Tuning an antibody Fv against Escherichia coli YfcL

This site on YfcL, an uncharacterized protein from Escherichia coli, poses a mixed chemical problem. Its helices display oily side chains close to charged ones, so a binder has to cover nonpolar surface while accommodating groups that are comfortable in water. All the structures and binding effects described here are computed predictions, not measurements.

The target sequence is: MIAEFESRILALIDGMVDHASDDELFASGYLRGHLTLAIAELESGDDHSAQAVHTTVSQSLEKAIGAGELSPRDQALVTDMWENLFQQASQQ

The starting Fv is: VH: QITLKESGPTLVKPTQTLTLTCTFSGFSHSRAGVFGSWIRQPPGKALEWLALIFGGKPIFNNPSLKSRLTVTKDTSKNQVVLTMTNMDPVDTATYYCARWGYFWVPDYWGQGTLVTVSS VL: DIQMTQSPSSLSTSVGDRVTITCRASQGIRNYLAWYQQKPGKAPKLLIYERSRLQSGVASRFSGSGSGTDFTFTISSLQPEDVATYFCQQYYGLPWTFGQGTKLEIK

Co-folded model of the target and the binder:
């Protein structure tokens, strides 16, 4: 379920916030924003799979990168964290 | 220091289009990409999220307002522009622009501009 | 939509008193709750986010707690400059919504 999958990702983010480095605080908060918007978009449609979440969030990040929102270093940071969060949430 | 300032008309007639501009300054040390939202407060009523621009696209909080709202960002001018069509007296409110912090909350607000829509 | 219900709607108390304001969400919102202070004619000011994290530059007398659907905002010792309207906001799910506010006055 999309809601349970979102909850698992949010729990991972919440779990790191208290001990996160400045980089981790930025990346996790930025990703939570993209996740929230992606879930809202997907809830209006038919595809509620984890793969739809991955695709929608990844497309949202690509658009932000194309708009110049992130330095090259921050692009790598955010992208790497997203893939790790997605993998961890998928294995549960 | 981070500042935001709304500019635009303070009086609009019904059916007209409102255009408000938010000008940002002091963000030279901010990490990228989390800007520029519009919130309104009708006199004596709760705040209402209208829209933000994030991830290269506008996000509209209220689906019923989506068809009336356009949000654009001009990074070279440090500006975010809200356009709201077909104004009605119920749209009378103080309009704020705000910056989103990366914990997904508006952490810096402009002083607001009162827009009166008189019939 | 997730509705936010604050209580009380107004409150009058003395300098030095402990102030408690509550906010109830119509469904679970995890920790994604913020508290704001708004003085007359001024923009809102963020005090607390993530339920209990104090925004930089905010006095330590302000605090937040709660879980799930029931949240509390506390001023440990009311100061004269704390006269304002206080309101909560959820940012768990779209549409993001605000409480109606609690007007705080000094007797």
């Amino acid at each position: 379920m999309i809601a349970e999958f979102e909850s698992r990702i949010l729990a991972l983010i919440d779990g790191m916030v208290d001990h996160a480095s400045d980089d981790e605080l930025f990346a996790s908060g930025y990703l939570r924003g993209h996740l929230t918007l992606a879930i809202a978009e997907l809830e209006s449609g038919d595809d509620h799979s984890a793969q739809a979440v991955h695709t929608t969030v990844s497309q949202s990040l690509e658009k932000a990168i194309g708009a110049g929102e992130l330095s090259p270093r921050d692009q790598a940071l955010v992208t790497d964290m997203w893939e790790n969060l997605f993998q961890q949430a998928s294995q549960q | 220091q981070i500042t935001l300032k709304e500019s635009g008309p303070t009086l609009v007639k019904p059916t007209q289009t409102l255009t408000l501009t938010c000008t940002f300054s002091g963000f030279s040390h901010s990490r990228a990409g989390v800007f520029g939202s519009w919130i309104r407060q009708p006199p004596g009523k709760a705040l209402e999220w209208l829209a933000l621009i994030f991830g290269g696209k506008p996000i509209f909080n209220n689906p019923s307002l989506k068809s009336r709202l356009t949000v654009t960002k001009d990074t070279s001018k440090n500006q975010v522009v809200l356009t709201m069509t077909n104004m009605d007296p119920v749209d009378t409110a103080t309009y704020y622009c705000a910056r989103w912090g990366y914990f997904w909350v508006p952490d810096y607000w402009g002083q607001g501009t009162l827009v009166t829509v008189s019939s | 939509d997730i509705q936010m219900t604050q209580s009380p709607s107004s409150l009058s108390t003395s300098v030095g008193d402990r102030v408690t304001i509550t906010c109830r969400a119509s469904q679970g919102i995890r920790n994604y709750l913020a508290w704001y202070q708004q003085k007359p004619g001024k923009a809102p000011k963020l005090l607390i986010y993530e339920r209990s994290r104090l925004q930089s530059g905010v006095a330590s007398r302000f605090s937040g707690s709660g879980s799930g659907t029931d949240f509390t905002f506390t001023i440990s010792s009311l100061q004269p400059e704390d006269v304002a309207t206080y309101f909560c906001q959820q940012y768990y799910g779209l549409p993001w919504t605000f409480g109606q506010g609690t007007k705080l006055e000094i007797k």

Binder residues carry the label VH or VL, and unlabelled residues belong to the target. Numbering runs sequentially along each chain rather than by an antibody scheme. Each round modifies the best design so far, called the baseline.

Round 1 combines VH V34M/K57R/F103L with VL R53K. Initially, VH V34 rests on Y30, VH K57 forms a salt bridge with E41, VH F103 lies against L25, and VL R53 grazes V17 and D18. Once these substitutions are introduced, the predicted interaction strengthens, and all four enter the baseline. The pose shifts: VH M34 reaches F26 as well as Y30, VH L103 stays on L25, and VL K53 pairs with D18 and hydrogen bonds to the D14 backbone. VH R57 gives up the E41 bridge. Wider packing and the new charge pair may help, but their effects cannot be separated.

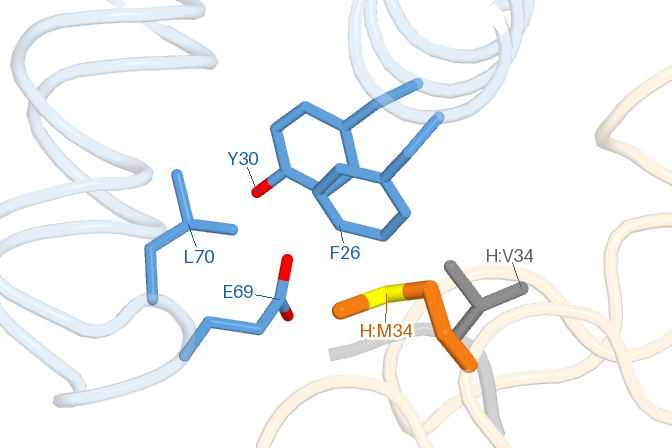
VH V34M is shown near F26, Y30, E69 and L70, with the old side chain gray, the new one orange and target residues blue. Dashes in these pictures mark polar contacts in a single prediction; the discussion ignores those that don't recur across predictions.

Round 2 tries VH Y102F, removing the hydroxyl from a CDR-H3 ring that lies against L25 and F26. With this substitution, predicted binding weakens sharply, and the baseline stays. The ring keeps both contacts, while VH R31 loses a salt bridge to D22 and VH F35 leaves F26 and Y30. The local contacts do not explain so large a drop.

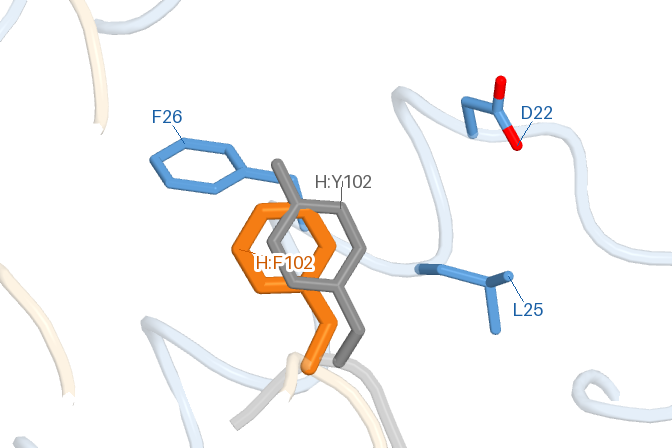
VH Y102F is shown with D22, L25 and F26.

Round 3 makes VH S30H/M34I/G55H/G101S. VH M34 covers F26 and Y30, while the others make only glancing contact: VH S30 with E69, S71 and D74, VH G55 with E69, and VH G101 with L25 and G29. The set yields a much looser predicted binder and is dropped. The histidines hydrogen bond to D74 and E69, and the isoleucine retains both aromatic partners, but VH S101 has no stable contact and VL Y32 loses its bond to D14. New hydrogen bonds need not add up to a better interface.

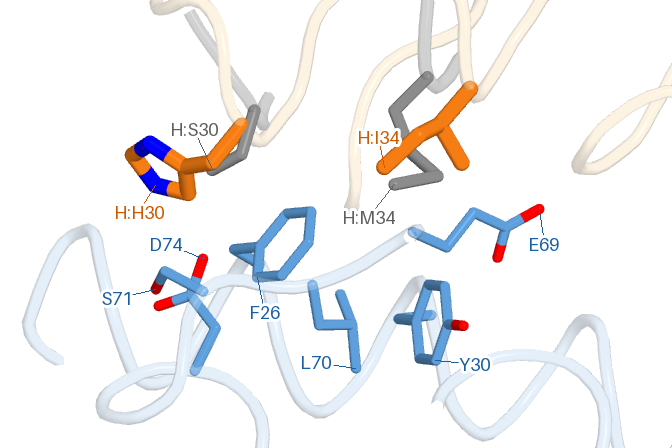
VH S30H/M34I is shown with F26, Y30, E69, L70, S71 and D74.

Round 4 tests VL E50H in CDR-L2, where the glutamate sits against D14, another carboxylate. With this substitution, the modelled complex seems more tightly bound, and the histidine joins the baseline. It hydrogen bonds to D14 and leans on V17. The likely benefit is twofold: a repulsion between negative charges disappears, and the aspartate gains a polar partner.

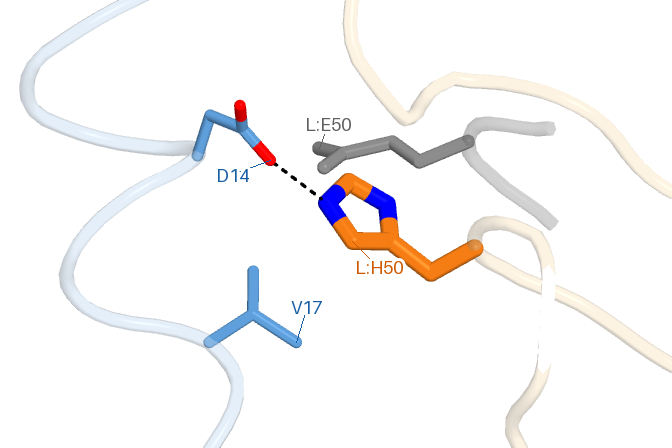
VL E50H is shown with D14 and V17.

Round 5 introduces VL Y32V. This CDR-L1 tyrosine lies across L10 and D14 and hydrogen bonds to the target backbone there. In the prediction, the substitution appears to impair binding severely, so it is not kept. Valine only brushes D14 and R32. It has no hydroxyl to offer and is probably too short to replace the ring's packing.

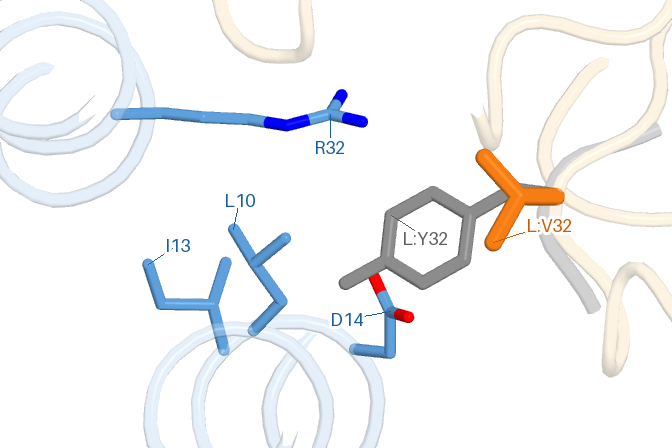
VL Y32V is shown with L10, I13, D14 and R32.

Round 6 repeats VH Y102F on the baseline that now carries VL H50, with the tyrosine still against L25 and F26. The computed outcome leaves the complex about as stable as before, and tyrosine is retained. Phenylalanine holds both contacts and adds D22. The contrast with round 2 suggests that the cost of losing this hydroxyl depends on the rest of the design.

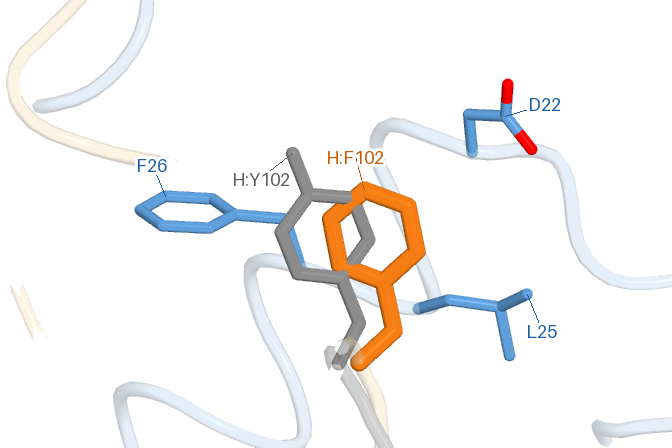
VH Y102F is shown beside D22, L25 and F26.

Round 7 makes VH F54N in CDR-H2, where the ring nestles among Y30, G33, H34 and L37. Once it is introduced, the predicted interaction weakens greatly, and the baseline stands. Asparagine touches Y30 and hydrogen bonds to its backbone but loses the other partners. Because G33 has no side chain, it probably leaves a hollow that a broad ring fills better than a small amide.

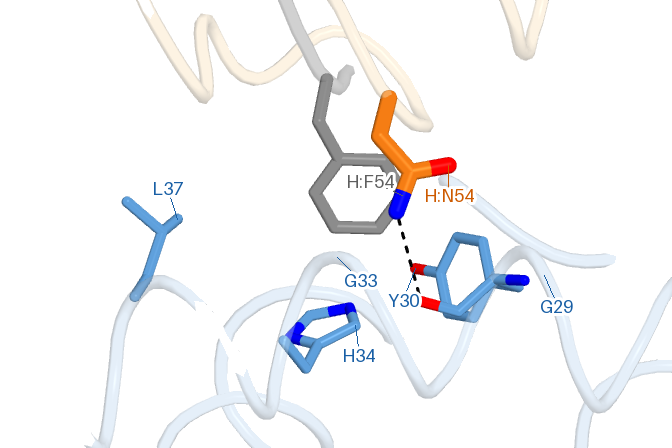
VH F54N is shown with G29, Y30, G33, H34 and L37.

Round 8 tries VL R30Y, replacing an arginine that rests on A11 and D14. With tyrosine, predicted binding holds steady, and the baseline keeps arginine. The ring covers the same residues, which suggests that a positive charge is not essential here.

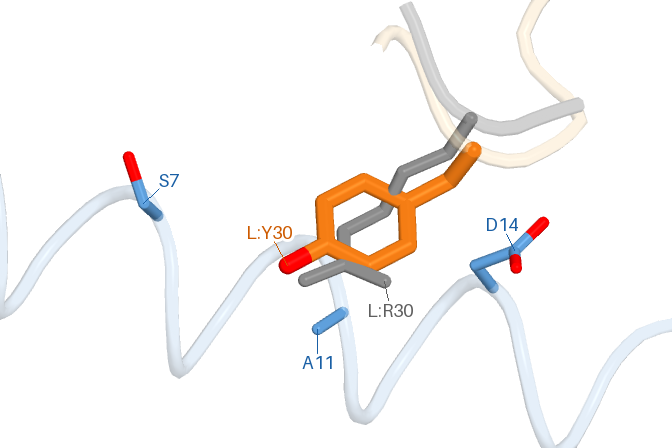
VL R30Y is shown with S7, A11 and D14.

Round 9 joins VH M34D/W104R to VL R30N/L94F. VH M34 covers F26 and Y30, while VH W104 lies over G29, R32 and G33 and hydrogen bonds to the G29 backbone. VL R30 meets A11 and D14, and VL L94 skims T36. The combination yields a far looser predicted binder and is discarded. No reliable pose emerges, so new contacts cannot be read. Placing charges on nonpolar surface is a plausible cause, though no substitution is tested alone.

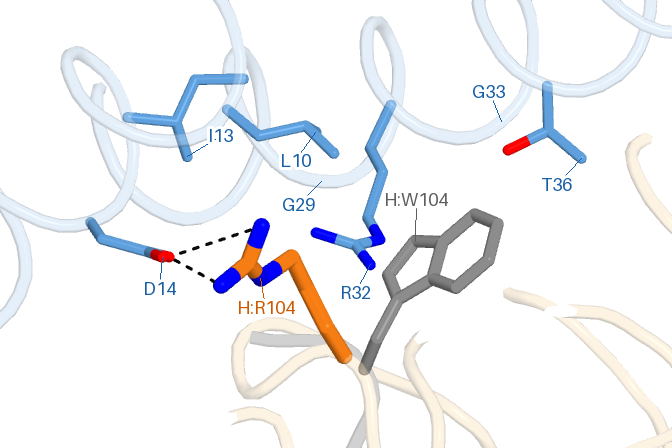
VH W104R is shown with target residues including G29, R32, G33 and T36.

Round 10 combines VH F54I/Y102F with VL N31S/H50E. VH F54 occupies the patch around G33, VH Y102 meets L25 and F26, and both VL residues hydrogen bond to D14. With these substitutions, the modelled complex seems much more loosely bound, and none is kept. Its geometry is uncertain. Returning an acid to VL 50 reverses round 4 and probably contributes, as may the loss of the VH 54 ring.

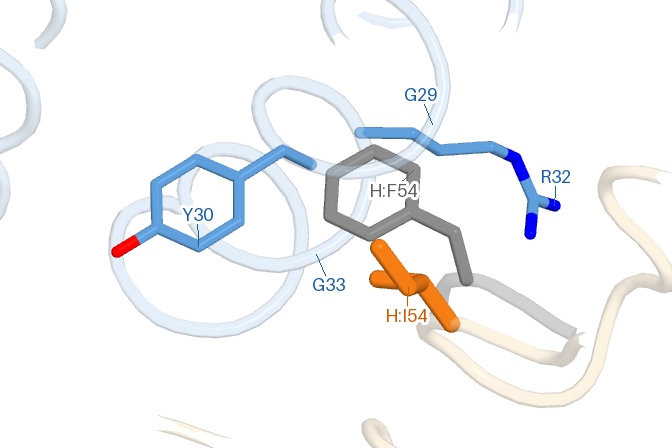
VH F54I is shown with G29, Y30, R32 and G33, with the old binder laid onto the new pose.

Round 11 pairs VH G55N/Y102S with VL Y32M/H50R. VH G55 grazes E69, VH Y102 rests on L25 and F26, VL Y32 engages L10 and D14, and VL H50 contacts D14 and V17. The set appears to impair predicted binding greatly, leaving the baseline in place. The Fv cannot be placed with confidence. Removing two aromatic rings may cost too much packing, but the blame cannot be divided.

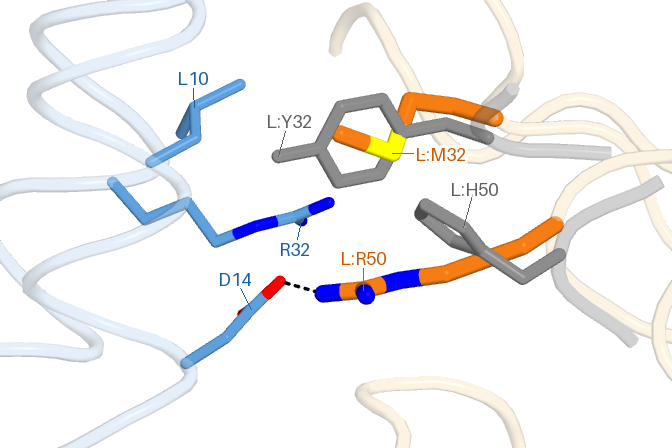
VL Y32M/H50R is shown with L10, D14 and R32, with the old binder overlaid on the new pose.

Round 12 tests VL K53N. In the current baseline, this CDR-L2 lysine leans on V17 and no longer pairs with D18. The computed outcome is a slight stabilization of the complex, and asparagine is carried forward. It hydrogen bonds to D18. A short amide may meet that carboxylate more readily than a long, flexible lysine does.

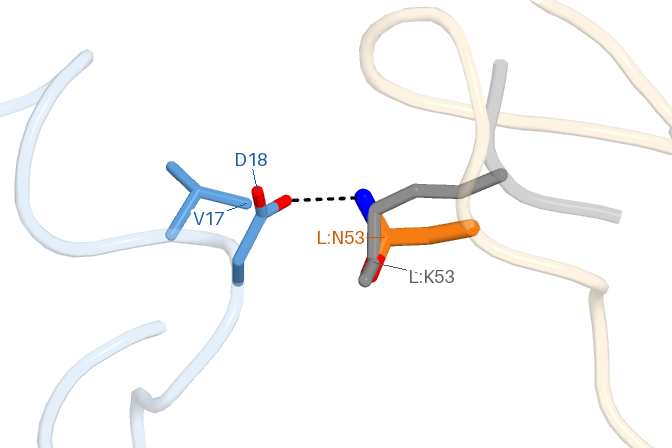
VL K53N is shown with V17 and D18.

Round 13 makes VH R31K/I59Y/W104Q with VL Y32H. VH R31 bridges to D23 and D74 and touches F26, VH I59 rests on T36 and L37, VH W104 covers G29 and R32, and VL Y32 spans L10 and D14. Once these are introduced, the predicted interaction weakens drastically, and the set is rejected. There is no trustworthy pose to inspect. Smaller side chains at VH 104 and VL 32 may lose packing, and lysine may span two acids less well than arginine.

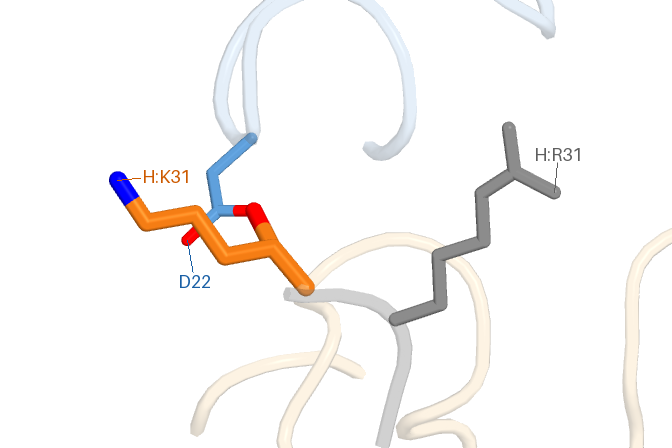
VH R31K is shown with D22, with the old binder laid onto the new pose.

Round 14 tries VL R30W, again replacing the arginine on A11 and D14. With tryptophan, predicted binding weakens, so arginine stays. The new ring touches the same residues, leaving the decline unexplained by contacts. Since tyrosine is tolerated in round 8, the bulkier indole may simply fit less comfortably.

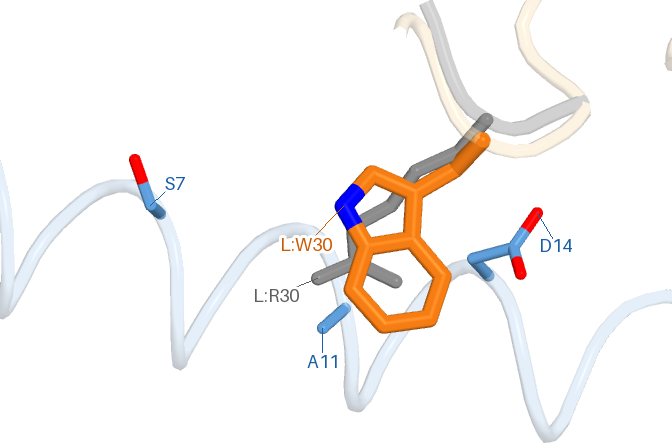
VL R30W is shown with S7, A11 and D14.

Round 15 revisits VH F54N with VL N53 in place and the ring still among Y30, G33, H34 and L37. The substitution yields a far looser predicted binder and is dropped. Asparagine again keeps only Y30, bonding to its backbone. Agreement across two baselines supports the inference that this bond cannot replace the ring's packing.

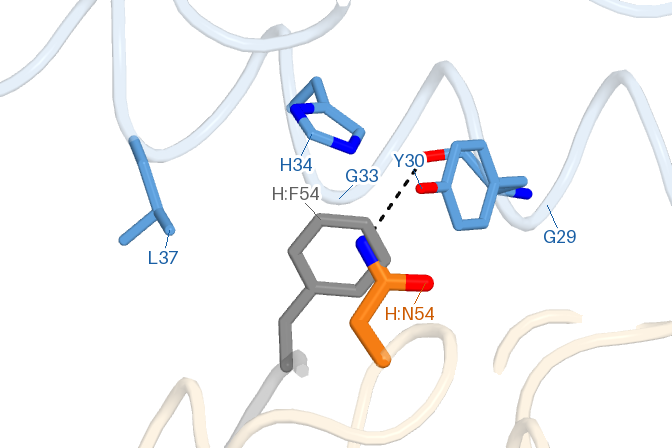
VH F54N is shown beside G29, Y30, G33, H34 and L37.

Round 16 isolates VL N31S, whose asparagine touches and hydrogen bonds to D14. With serine, the modelled complex seems about as tightly bound, and the baseline is unchanged. Serine preserves the hydrogen bond, so either small donor apparently serves. This substitution alone is therefore unlikely to explain round 10.

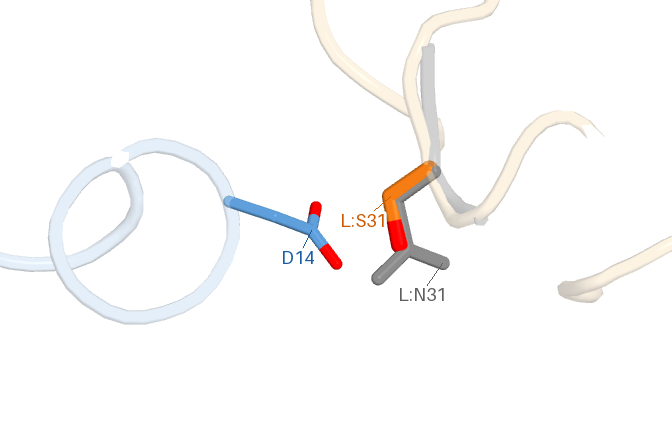
VL N31S is shown with D14.

Round 17 makes VL G93T in CDR-L3, where glycine has only marginal contact with R32. It appears to have little effect on predicted binding and is not adopted. Threonine also just skims R32, so its added atoms probably find little to engage.

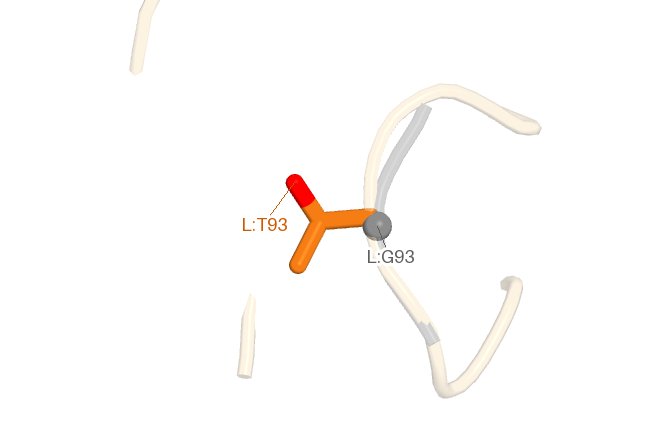
VL G93T is shown, with no target residue close enough to draw.

Round 18 combines VH P58W/Y102V with VL Y32R/W96Q. VH Y102 covers D22, L25 and F26, and VL Y32 holds L10 and D14, while VH P58 grazes L37 and VL W96 grazes R32. The computed outcome is a strongly destabilized complex, and the baseline stands. In a shifted pose, VH W58 reaches L37, K63 and E69, VH V102 loses D22 and F26, and VL Q96 has no lasting contact. VL R32 gains a salt bridge to D14 but sits near the target's own R32. That repulsion and the lost aromatic packing may outweigh the gains.

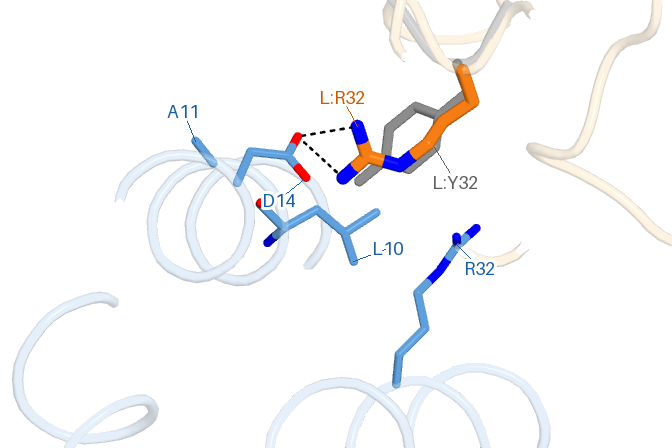
VL Y32R is shown with target L10, A11, D14 and R32, with the old binder overlaid on the new pose.

The best design is the baseline from round 12, carrying VH V34M/K57R/F103L and VL E50H/R53N relative to the start. It is predicted to bind far better than the starting Fv, and its interface is modelled with confidence.

Its sequence is: VH: QITLKESGPTLVKPTQTLTLTCTFSGFSHSRAGMFGSWIRQPPGKALEWLALIFGGRPIFNNPSLKSRLTVTKDTSKNQVVLTMTNMDPVDTATYYCARWGYLWVPDYWGQGTLVTVSS VL: DIQMTQSPSSLSTSVGDRVTITCRASQGIRNYLAWYQQKPGKAPKLLIYHRSNLQSGVASRFSGSGSGTDFTFTISSLQPEDVATYFCQQYYGLPWTFGQGTKLEIK

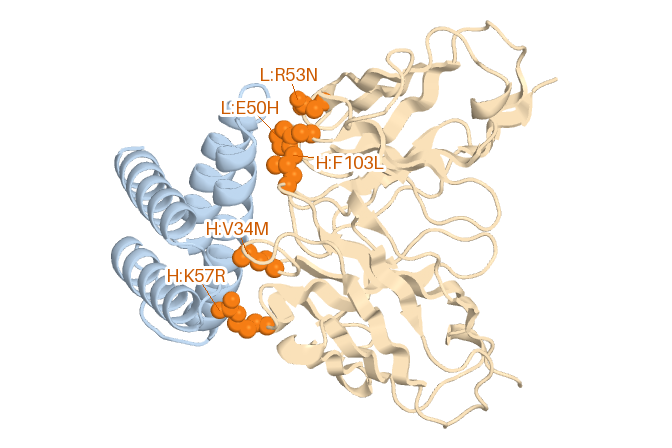
The final complex is shown with the target pale blue, the binder pale orange and side chains that differ from the start as orange spheres.

Against YfcL, the predictions favor large nonpolar side chains along the stretch from L25 to L37. The clearest case is VH F54, over Y30, G33, H34 and L37. VH M34, VH L103 and VH W104 extend that cover, and VH R31 pairs with D23 and D74, although these four are varied only in groups. An aromatic ring suits VH 102, with tyrosine the safer choice.

Around D14 and D18, the predictions favor hydrogen bond donors: histidine at VL 50, asparagine or serine at VL 31 and, by a slight margin, asparagine at VL 53. VL Y32 supplies both packing and hydrogen bonding. VL 30 accepts arginine or tyrosine, and VL 93 glycine or threonine. The predictions disfavor an acid facing D14, tryptophan at VL 30, and small replacements for the rings at VH 54 and VL 32, even when a new hydrogen bond comes in exchange.